# An antibody Fv on a metallo-beta-lactamase domain-containing protein

The target is a metallo-beta-lactamase domain-containing protein from an Opitutae bacterium.

Target sequence: MDFQPIQITQWVSDKDKLDLFGREVDVLHVPGHCPGNVAFHVPSEGWCFVGDAIFAGSIGRTDLPGGDFATLEKSIKEKLYTLPPATSLHPGHGPDTTVEREMATNPFVPA

Starting antibody Fv, heavy and light variable domains: VH: QVQLKQSGPGLVQPGGSLSITCTVSGFTNDRYTDHWVRQSPGKGLEWLGVIYSDGSADYNTPFTSRLSINKDNSKSQVFFKMNSLQSNDTAIYYCARVDLNLGRIIYYWGQGTLVTVSA VL: DIQMTQSPVILSVSPGERVSFSCRASQSILKNLHWYQQRTNGSPRLLIKYATELVSGIPSRFSGSGSGTDFTLSINSVESEDIADYYCQQAFGYPYTFGAGTKLELK

Every structure here, and every rise, fall or tie in binding, is a computational estimate and not a measurement. H: marks the heavy chain and L: the light chain, each numbered sequentially from its first residue.

## The CDR-H3 tip and the light-chain ring at Pro107

The first variant changed the starting antibody, which served as the first working design, with H:p.Gly103Ala in CDR-H3 and L:p.Phe92His in CDR-L3. The predicted binding call for this pair against the target was no change. H:Gly103 had only grazed target Ala111, and H:Ala103 made no lasting contact. L:His92 still packed against target Pro107, as L:Phe92 had. Both are flat aromatic side chains, which may be why the swap was tolerated. The working design stayed as it was.

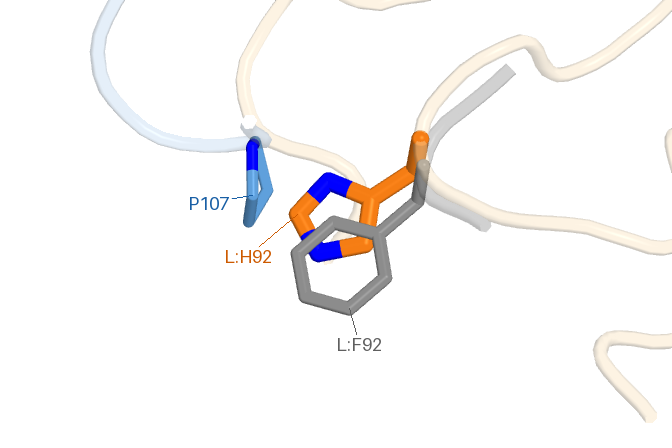
Close-up of L:p.Phe92His beside target Pro107, with the old side chain in gray, the new one in orange and the target in blue. Dashes in these pictures mark polar contacts in a single prediction; the description keeps to bonds found in a majority of the models.

## CDR-H1 and CDR-H2 along the target helix

The next variant combined H:p.Arg31Phe in CDR-H1 with H:p.Tyr52Glu in CDR-H2. Its predicted bond with the target was far weaker than in the working design. H:Arg31 had used its side chain to hydrogen-bond the backbone of target Tyr81, Thr82 and Leu83, while packing on Pro85 and Met103. H:Tyr52 had packed on target Glu100 and Arg101. The variant's pose was too uncertain to supply new contacts. One plausible problem was H:Glu52, which would have brought a negative charge towards Glu100. Neither edit was kept.

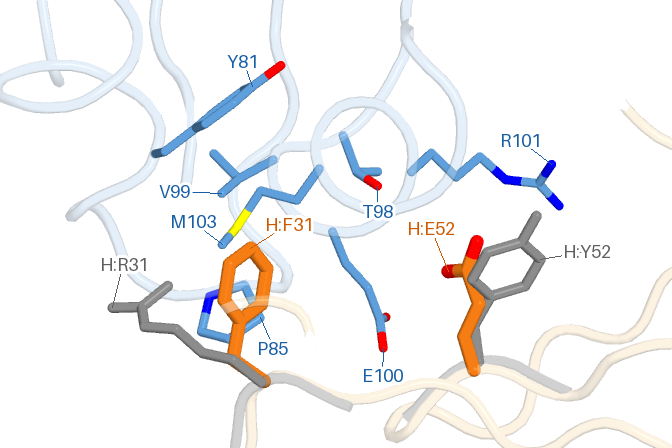
Close-up of H:p.Arg31Phe and H:p.Tyr52Glu, laid onto the earlier design's pose, near target Tyr81, Pro85, Glu100, Arg101 and Met103.

Two neighbours in CDR-H1 changed together in the following variant, H:p.Asp30Asn and H:p.Arg31Asp. The binder with these edits was predicted to underperform the working design. H:Asp30 had rested against target Pro85, next to the backbone stretch held by H:Arg31. No reliable pose emerged to show what replaced those contacts. H:Asp31 is shorter than arginine and oppositely charged, so it probably could not take over arginine's role. The effect of H:Asn30 cannot be separated from it. The working design was unchanged.

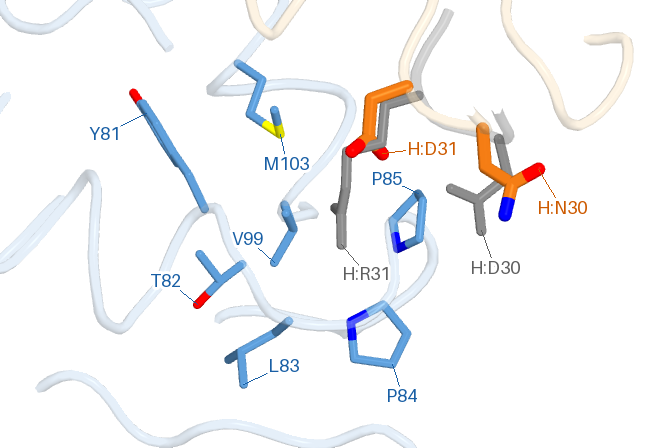
Close-up of H:p.Arg31Asp and H:p.Asp30Asn near target Tyr81, Thr82, Leu83, Pro85 and Met103.

## CDR-H3 over Met103, Ala104 and Thr105

Next came H:p.Leu100Val in CDR-H3 with L:p.Phe92Gly in CDR-L3: by prediction, a worse binder. H:Leu100 had packed on target Met103 and Ala104, and L:Phe92 on target Pro107. The model gave no dependable placement for either replacement. Both edits removed nonpolar bulk, valine a little and glycine the entire ring, and that lost surface is a reasonable suspect. The pair does not show which loss mattered more. Neither edit was carried forward.

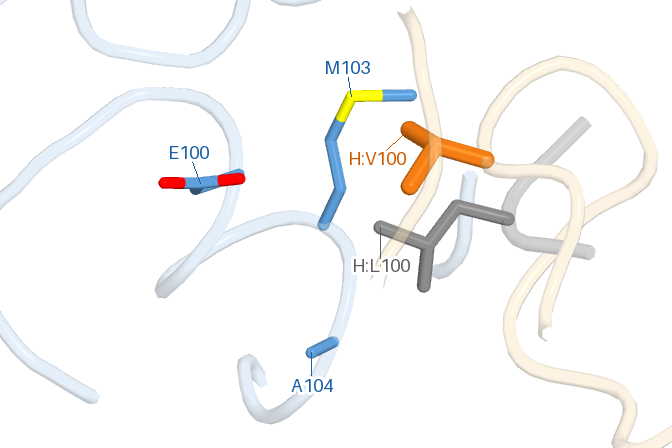
Close-up of H:p.Leu100Val near target Glu100, Met103 and Ala104.

The next variant joined H:p.Tyr52Phe in CDR-H2 to H:p.Arg104Asn in CDR-H3. Set against the working design, the predicted advantage in binding went to the variant. H:Phe52 kept the packing on target Glu100 and Arg101. H:Arg104 had packed on target Ala104 and Thr105 and bonded through its side chain to the backbone of Asn106. H:Asn104 instead packed on Ala104 and hydrogen-bonded that residue's backbone. Losing the tyrosine hydroxyl probably cost little, since it had made no hydrogen bond in the model. The contacts do not explain the gain itself. Both edits entered the working design.

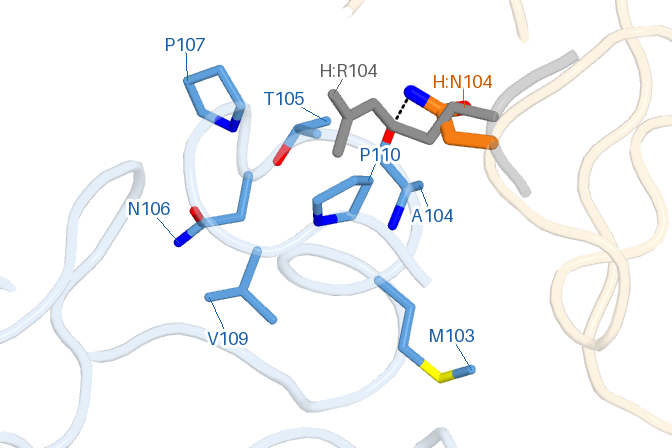
Close-up of H:p.Arg104Asn near target Ala104, Thr105 and Asn106.

## CDR-H1 and CDR-H2 around Glu100 and Arg101

From this updated antibody, a variant took H:p.Arg31Val and H:p.Phe52Trp. The overall complex was predicted to be more loosely bound than the working design. H:Val31 still packed on target Pro85 and Met103 but lost the side-chain bonds to the backbone of Tyr81, Thr82 and Leu83. H:Trp52 kept Glu100 and Arg101 and also reached target Ala104 and Thr105. Nearby, L:Asn32 began packing on target Pro107, while H:Asp30 left Pro85. The broader tryptophan packing apparently did not make up for the lost hydrogen bonds. Arginine and phenylalanine stayed in place.

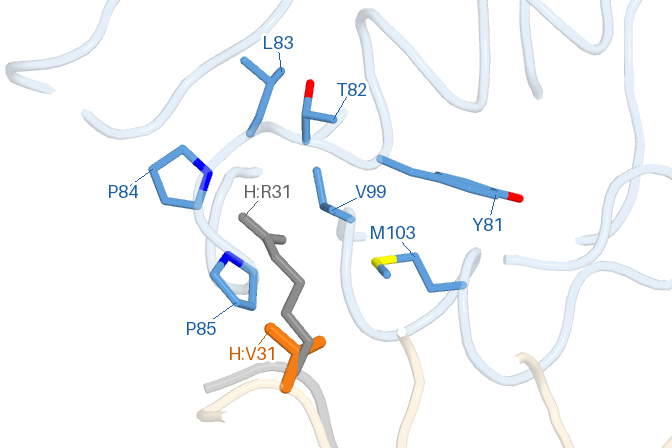
Close-up of H:p.Arg31Val near target Tyr81, Thr82, Leu83, Pro85 and Met103.

Another variant paired H:p.Ser53Thr in CDR-H2 with L:p.Phe92Tyr in CDR-L3. The predicted binding call was no change. H:Ser53 had bonded target Glu100 through both its backbone and its side chain. H:Thr53 preserved both bonds and added some packing on the same residue. L:Tyr92 continued to pack on target Pro107, and L:Asn32 joined it there. Threonine keeps serine's hydroxyl and tyrosine keeps phenylalanine's ring, which fits the lack of change. The working design kept serine and phenylalanine.

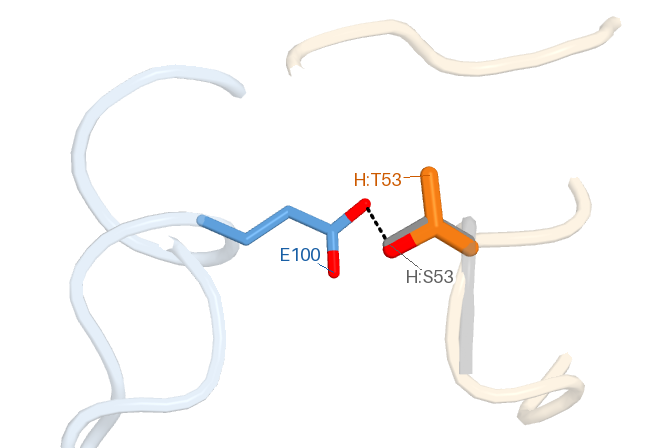
Close-up of H:p.Ser53Thr beside target Glu100.

CDR-H2 then received H:p.Phe52Gly and H:p.Asp54Asn. In this variant, the predicted bond with the target was far weaker than in the working design. H:Phe52 had packed on target Glu100 and Arg101, while H:Asp54 had placed a like charge close to Glu100. The modelled pose could not be trusted for either new residue. Removing the acid should have eased a repulsion, so the missing ring is the likelier cause, although the edits were not tested separately. Both were left out.

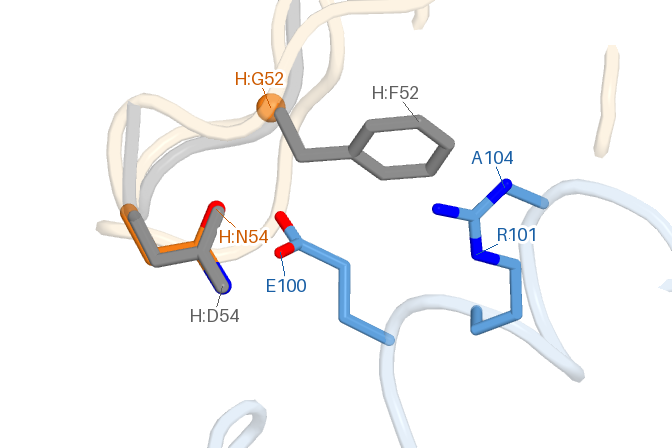
Close-up of H:p.Phe52Gly and H:p.Asp54Asn, laid onto the earlier design's pose, near target Glu100, Arg101 and Ala104.

The following variant brought H:p.Asp58Arg in CDR-H2 together with H:p.Leu100Ile in CDR-H3. This binder was predicted to underperform the working design by a wide margin. H:Asp58 had formed a salt bridge with target Arg101, and H:Leu100 had packed on target Met103 and Ala104. The new arrangement was not resolved with confidence. Arginine at position 58 would have set two positive charges against each other, a likely source of trouble. What isoleucine contributed remains unknown. The earlier residues were retained.

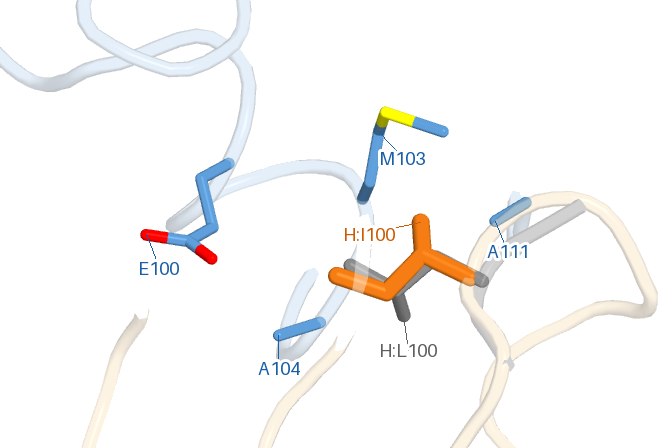
Close-up of H:p.Leu100Ile, laid onto the earlier design's pose, near target Glu100, Met103, Ala104 and Ala111.

## Both chains near Pro107 to Ala111

Two CDR-H3 edits came next, H:p.Gly103Ser and H:p.Ile105Thr: by prediction, a better binder. H:Ser103 touched target Ala111 only lightly, much like the glycine before it. Neither H:Ile105 nor H:Thr105 made a steady contact with the target. The changes appeared beside them: the backbone of H:Asn104 hydrogen-bonded the backbone of Ala111, and L:Asn32 packed on target Pro107. The edited side chains may have helped indirectly, by altering how the loop settled, but the contacts do not prove it. Serine and threonine joined the working design.

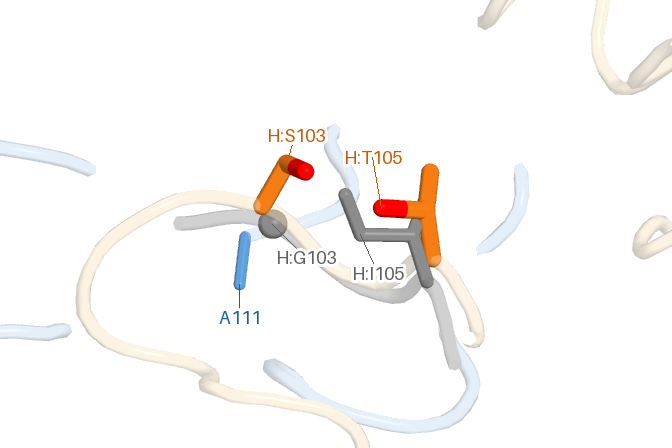
Close-up of H:p.Gly103Ser and H:p.Ile105Thr near target Ala111.

On that antibody, the next variant carried H:p.Asp58Tyr in CDR-H2 and L:p.Tyr50His in CDR-L2. Compared with the working design, the predicted binding advantage lay heavily with the working design. H:Asp58 had held its salt bridge with target Arg101, and L:Tyr50 had packed on target Pro110. Neither replacement had a credible modelled position. Tyrosine has no negative charge to pair with Arg101, which probably hurt, but the histidine edit may have contributed too. Neither edit was adopted.

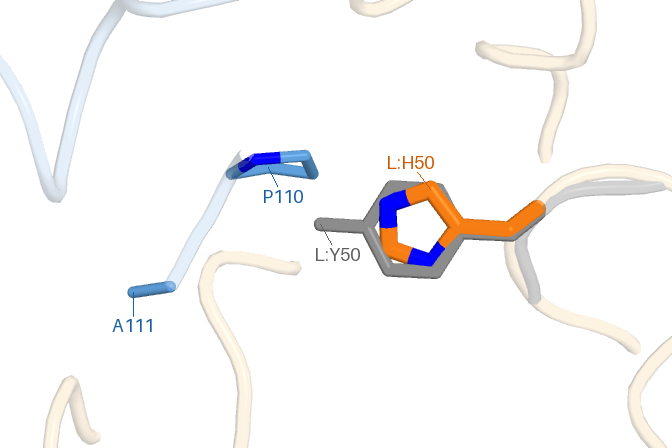
Close-up of L:p.Tyr50His, laid onto the earlier design's pose, near target Pro110 and Ala111.

H:p.Asn29Ser in CDR-H1 and L:p.Tyr96Trp in CDR-L3 formed the next variant. The overall complex was predicted to be more tightly bound than the working design. Position H:29 had no steady target contact before or after. L:Tyr96 had only brushed target Ala104, and L:Trp96 did not hold a lasting contact. Elsewhere, H:Arg31 began packing on target Glu100, and the L:Tyr50 side chain bonded the backbone of Ala111. In exchange, H:Arg31 lost its bond to Thr82, H:Phe52 lost its packing on Glu100, and the backbone link between H:Asn104 and Ala111 disappeared. This mixed exchange does not clearly explain the gain. Both edits were carried forward.

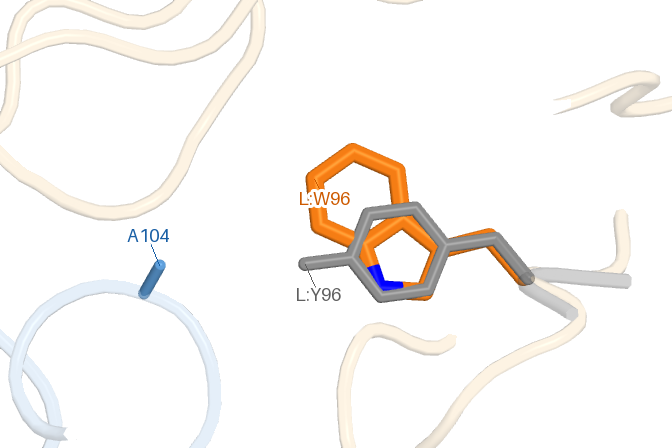
Close-up of L:p.Tyr96Trp near target Ala104.

## The Glu100 to Thr105 helix and its surroundings

The next variant contained H:p.Ser53Asn in CDR-H2 and H:p.Leu100Val in CDR-H3. The predicted binding call was a large loss. H:Asn53 barely met target Glu100, giving up both of serine's hydrogen bonds. H:Val100 still packed on target Met103 and Ala104. The whole pose shifted, and H:Asp30 lost Pro85, H:Arg31 lost its packing on Glu100, and L:Tyr50 lost its bond to Ala111. Asparagine's greater size may have disturbed the close fit at Glu100, though valine could have played a part. The working design did not change.

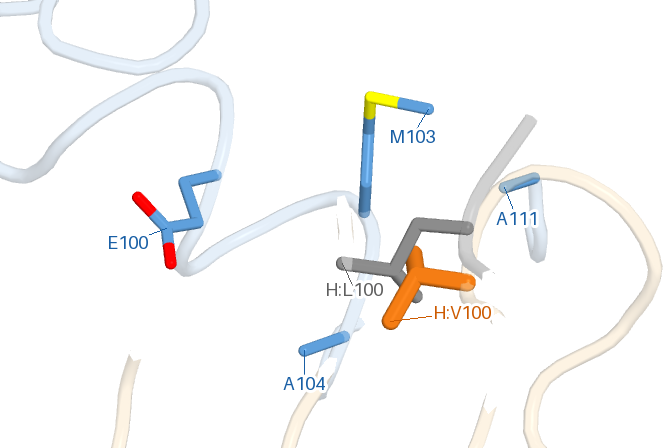
Close-up of H:p.Leu100Val near target Glu100, Met103, Ala104 and Ala111.

Acidic residues entered the same two positions in the next variant, as H:p.Ser53Asp and H:p.Leu100Asp. Its predicted bond with the target was far weaker than in the working design. H:Ser53 had bonded Glu100, and H:Leu100 had packed on target Met103 and Ala104. No firm pose showed where the new side chains went. An acid at position 53 would have faced the like charge of Glu100, a probable penalty. Serine and leucine remained.

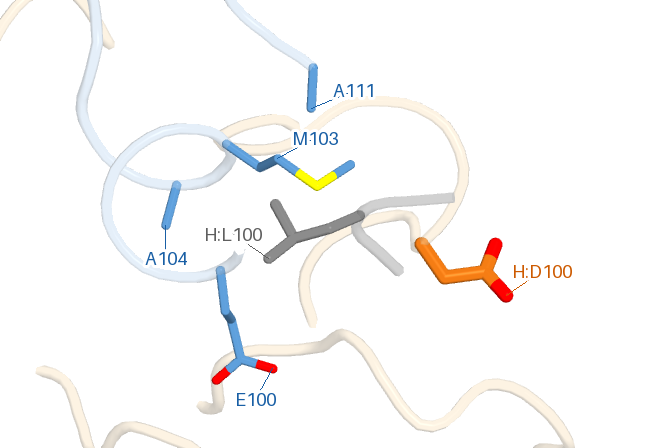
Close-up of H:p.Leu100Asp, laid onto the earlier design's pose, near target Glu100, Met103, Ala104 and Ala111.

H:p.Asp58Tyr returned in the following variant, now alongside L:p.Phe92Leu. The binder was predicted to fall far short of the working design. The modelled pose moved: H:Tyr58 only skimmed target Asp26, with the salt bridge to Arg101 gone, and L:Leu92 grazed target Pro84 instead of packing on Pro107. L:Asn32 also lost its packing on Pro107. An uncharged residue at 58 again seems a poor partner for Arg101, while leucine's share in the loss is unclear. Neither edit was kept.

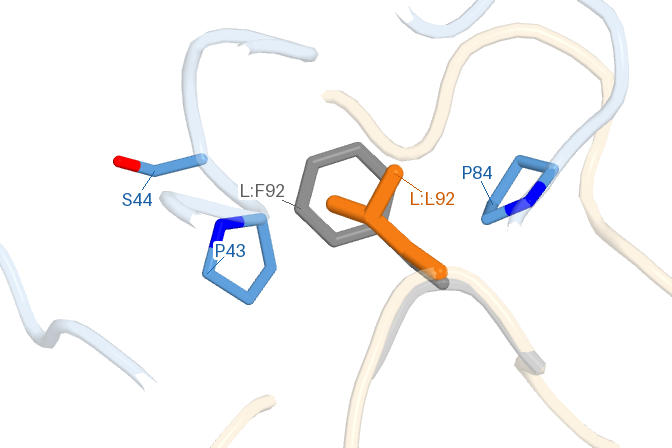
Close-up of L:p.Phe92Leu near target Pro43, Ser44 and Pro84, with the old binder laid onto the new pose.

The next variant set H:p.Arg31Met in CDR-H1 beside H:p.Asp58Trp in CDR-H2: by prediction, a much worse binder. In the working design, H:Arg31 bonded the backbone of target Tyr81 and Leu83 and packed on Pro85, Glu100 and Met103, while H:Asp58 paired with Arg101. The variant's contacts could not be modelled reliably. Both replacements were uncharged, so the loss of polar and ionic partners is a fair inference. The working design kept arginine and aspartate.

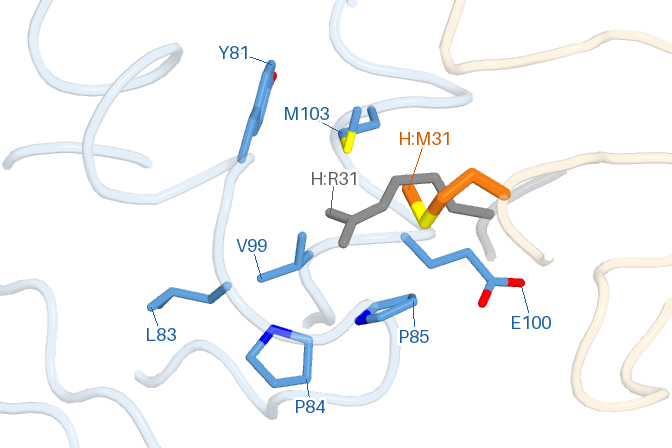
Close-up of H:p.Arg31Met near target Tyr81, Leu83, Pro85, Glu100 and Met103.

A further variant combined H:p.Asn104Arg in CDR-H3 with L:p.Phe92Tyr in CDR-L3. The predicted binding advantage went strongly to the working design. H:Arg104 made a wide set of side-chain bonds to the backbone of target Glu102, Met103, Ala104, Asn106 and Val109, and packed on Ala104, Thr105 and Asn106. L:Tyr92 still packed on Pro107. Yet H:Asp30 lost Pro85, H:Arg31 lost its packing on Glu100, and L:Tyr50 lost its bond to Ala111. The bulky arginine may have gained its own contacts at its neighbours' expense. Neither edit was carried forward.

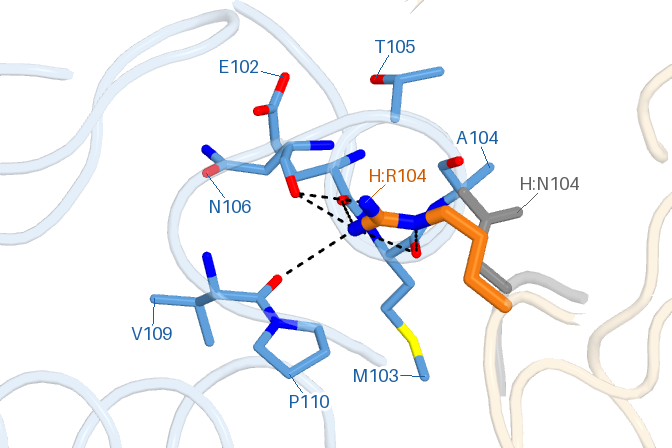
Close-up of H:p.Asn104Arg near target Glu102, Met103, Ala104, Thr105, Asn106 and Val109.

## The assembled interface

The best design was therefore the one reached with H:p.Asn29Ser and L:p.Tyr96Trp, which also carried H:p.Tyr52Phe, H:p.Arg104Asn, H:p.Gly103Ser and H:p.Ile105Thr. It was predicted to bind far better than the starting antibody, and its modelled interface was confident.

Final antibody Fv, heavy and light variable domains: VH: QVQLKQSGPGLVQPGGSLSITCTVSGFTSDRYTDHWVRQSPGKGLEWLGVIFSDGSADYNTPFTSRLSINKDNSKSQVFFKMNSLQSNDTAIYYCARVDLNLSNTIYYWGQGTLVTVSA VL: DIQMTQSPVILSVSPGERVSFSCRASQSILKNLHWYQQRTNGSPRLLIKYATELVSGIPSRFSGSGSGTDFTLSINSVESEDIADYYCQQAFGYPWTFGAGTKLELK

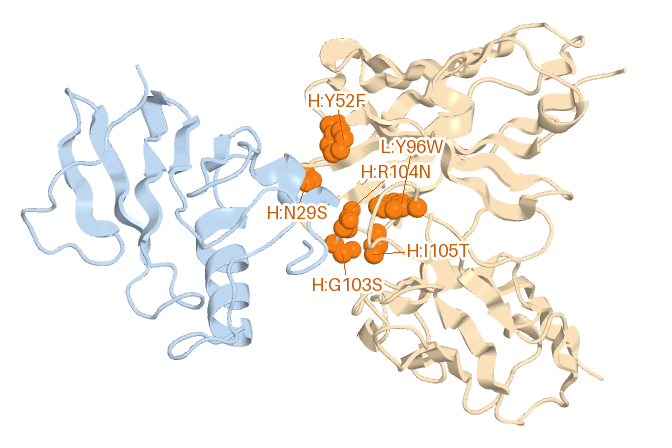
The whole final complex, with the target in pale blue, the binder in pale orange and the side chains that differ from the start as orange spheres.

## What this target wants from a binder

The predictions favored a binder that meets the target's charged helix with matched chemistry. Position H:58 called for an acid opposite Arg101: arginine, tyrosine and tryptophan all came with large predicted losses, though always beside another edit. Position H:53 suited a small hydroxyl residue at Glu100. Threonine was tolerated, while asparagine and aspartate appeared in much weaker variants.

H:Arg31 was best kept for its bonds to the backbone around Tyr81 to Leu83 and its packing on Pro85 and Met103. Phenylalanine, aspartate, valine and methionine all accompanied losses. At H:52, an aromatic ring looked useful. Phenylalanine came with a gain, and glutamate and glycine with large losses. Tryptophan was tried only alongside the loss of H:Arg31, so it remains unresolved.

Over Met103 and Ala104, H:Leu100 was the safest choice, as valine, isoleucine and aspartate never appeared in an improved variant. Nearby, compact H:Asn104 was favored over arginine in both directions of exchange, a warning that more contacts for one residue need not mean tighter predicted binding.

On the light chain, an aromatic residue at L:92 suited Pro107: histidine and tyrosine each appeared in a tie, while glycine and leucine accompanied losses. L:Tyr50 was worth keeping near Pro110 and Ala111, though its only replacement was tested with a disruptive partner. L:Leu30, L:Asn32 and L:Tyr94 contacted Phe108, Pro107 and Thr105 but were never varied.

Finally, edits at H:29, H:103, H:105 and L:96 accompanied gains with little or no direct contact. Such positions merit exploration, but their individual effects remain unknown. Above all, the predictions advise against placing an acid towards Glu100, placing a positive charge against Arg101, or giving up an established anchor for extra bulk.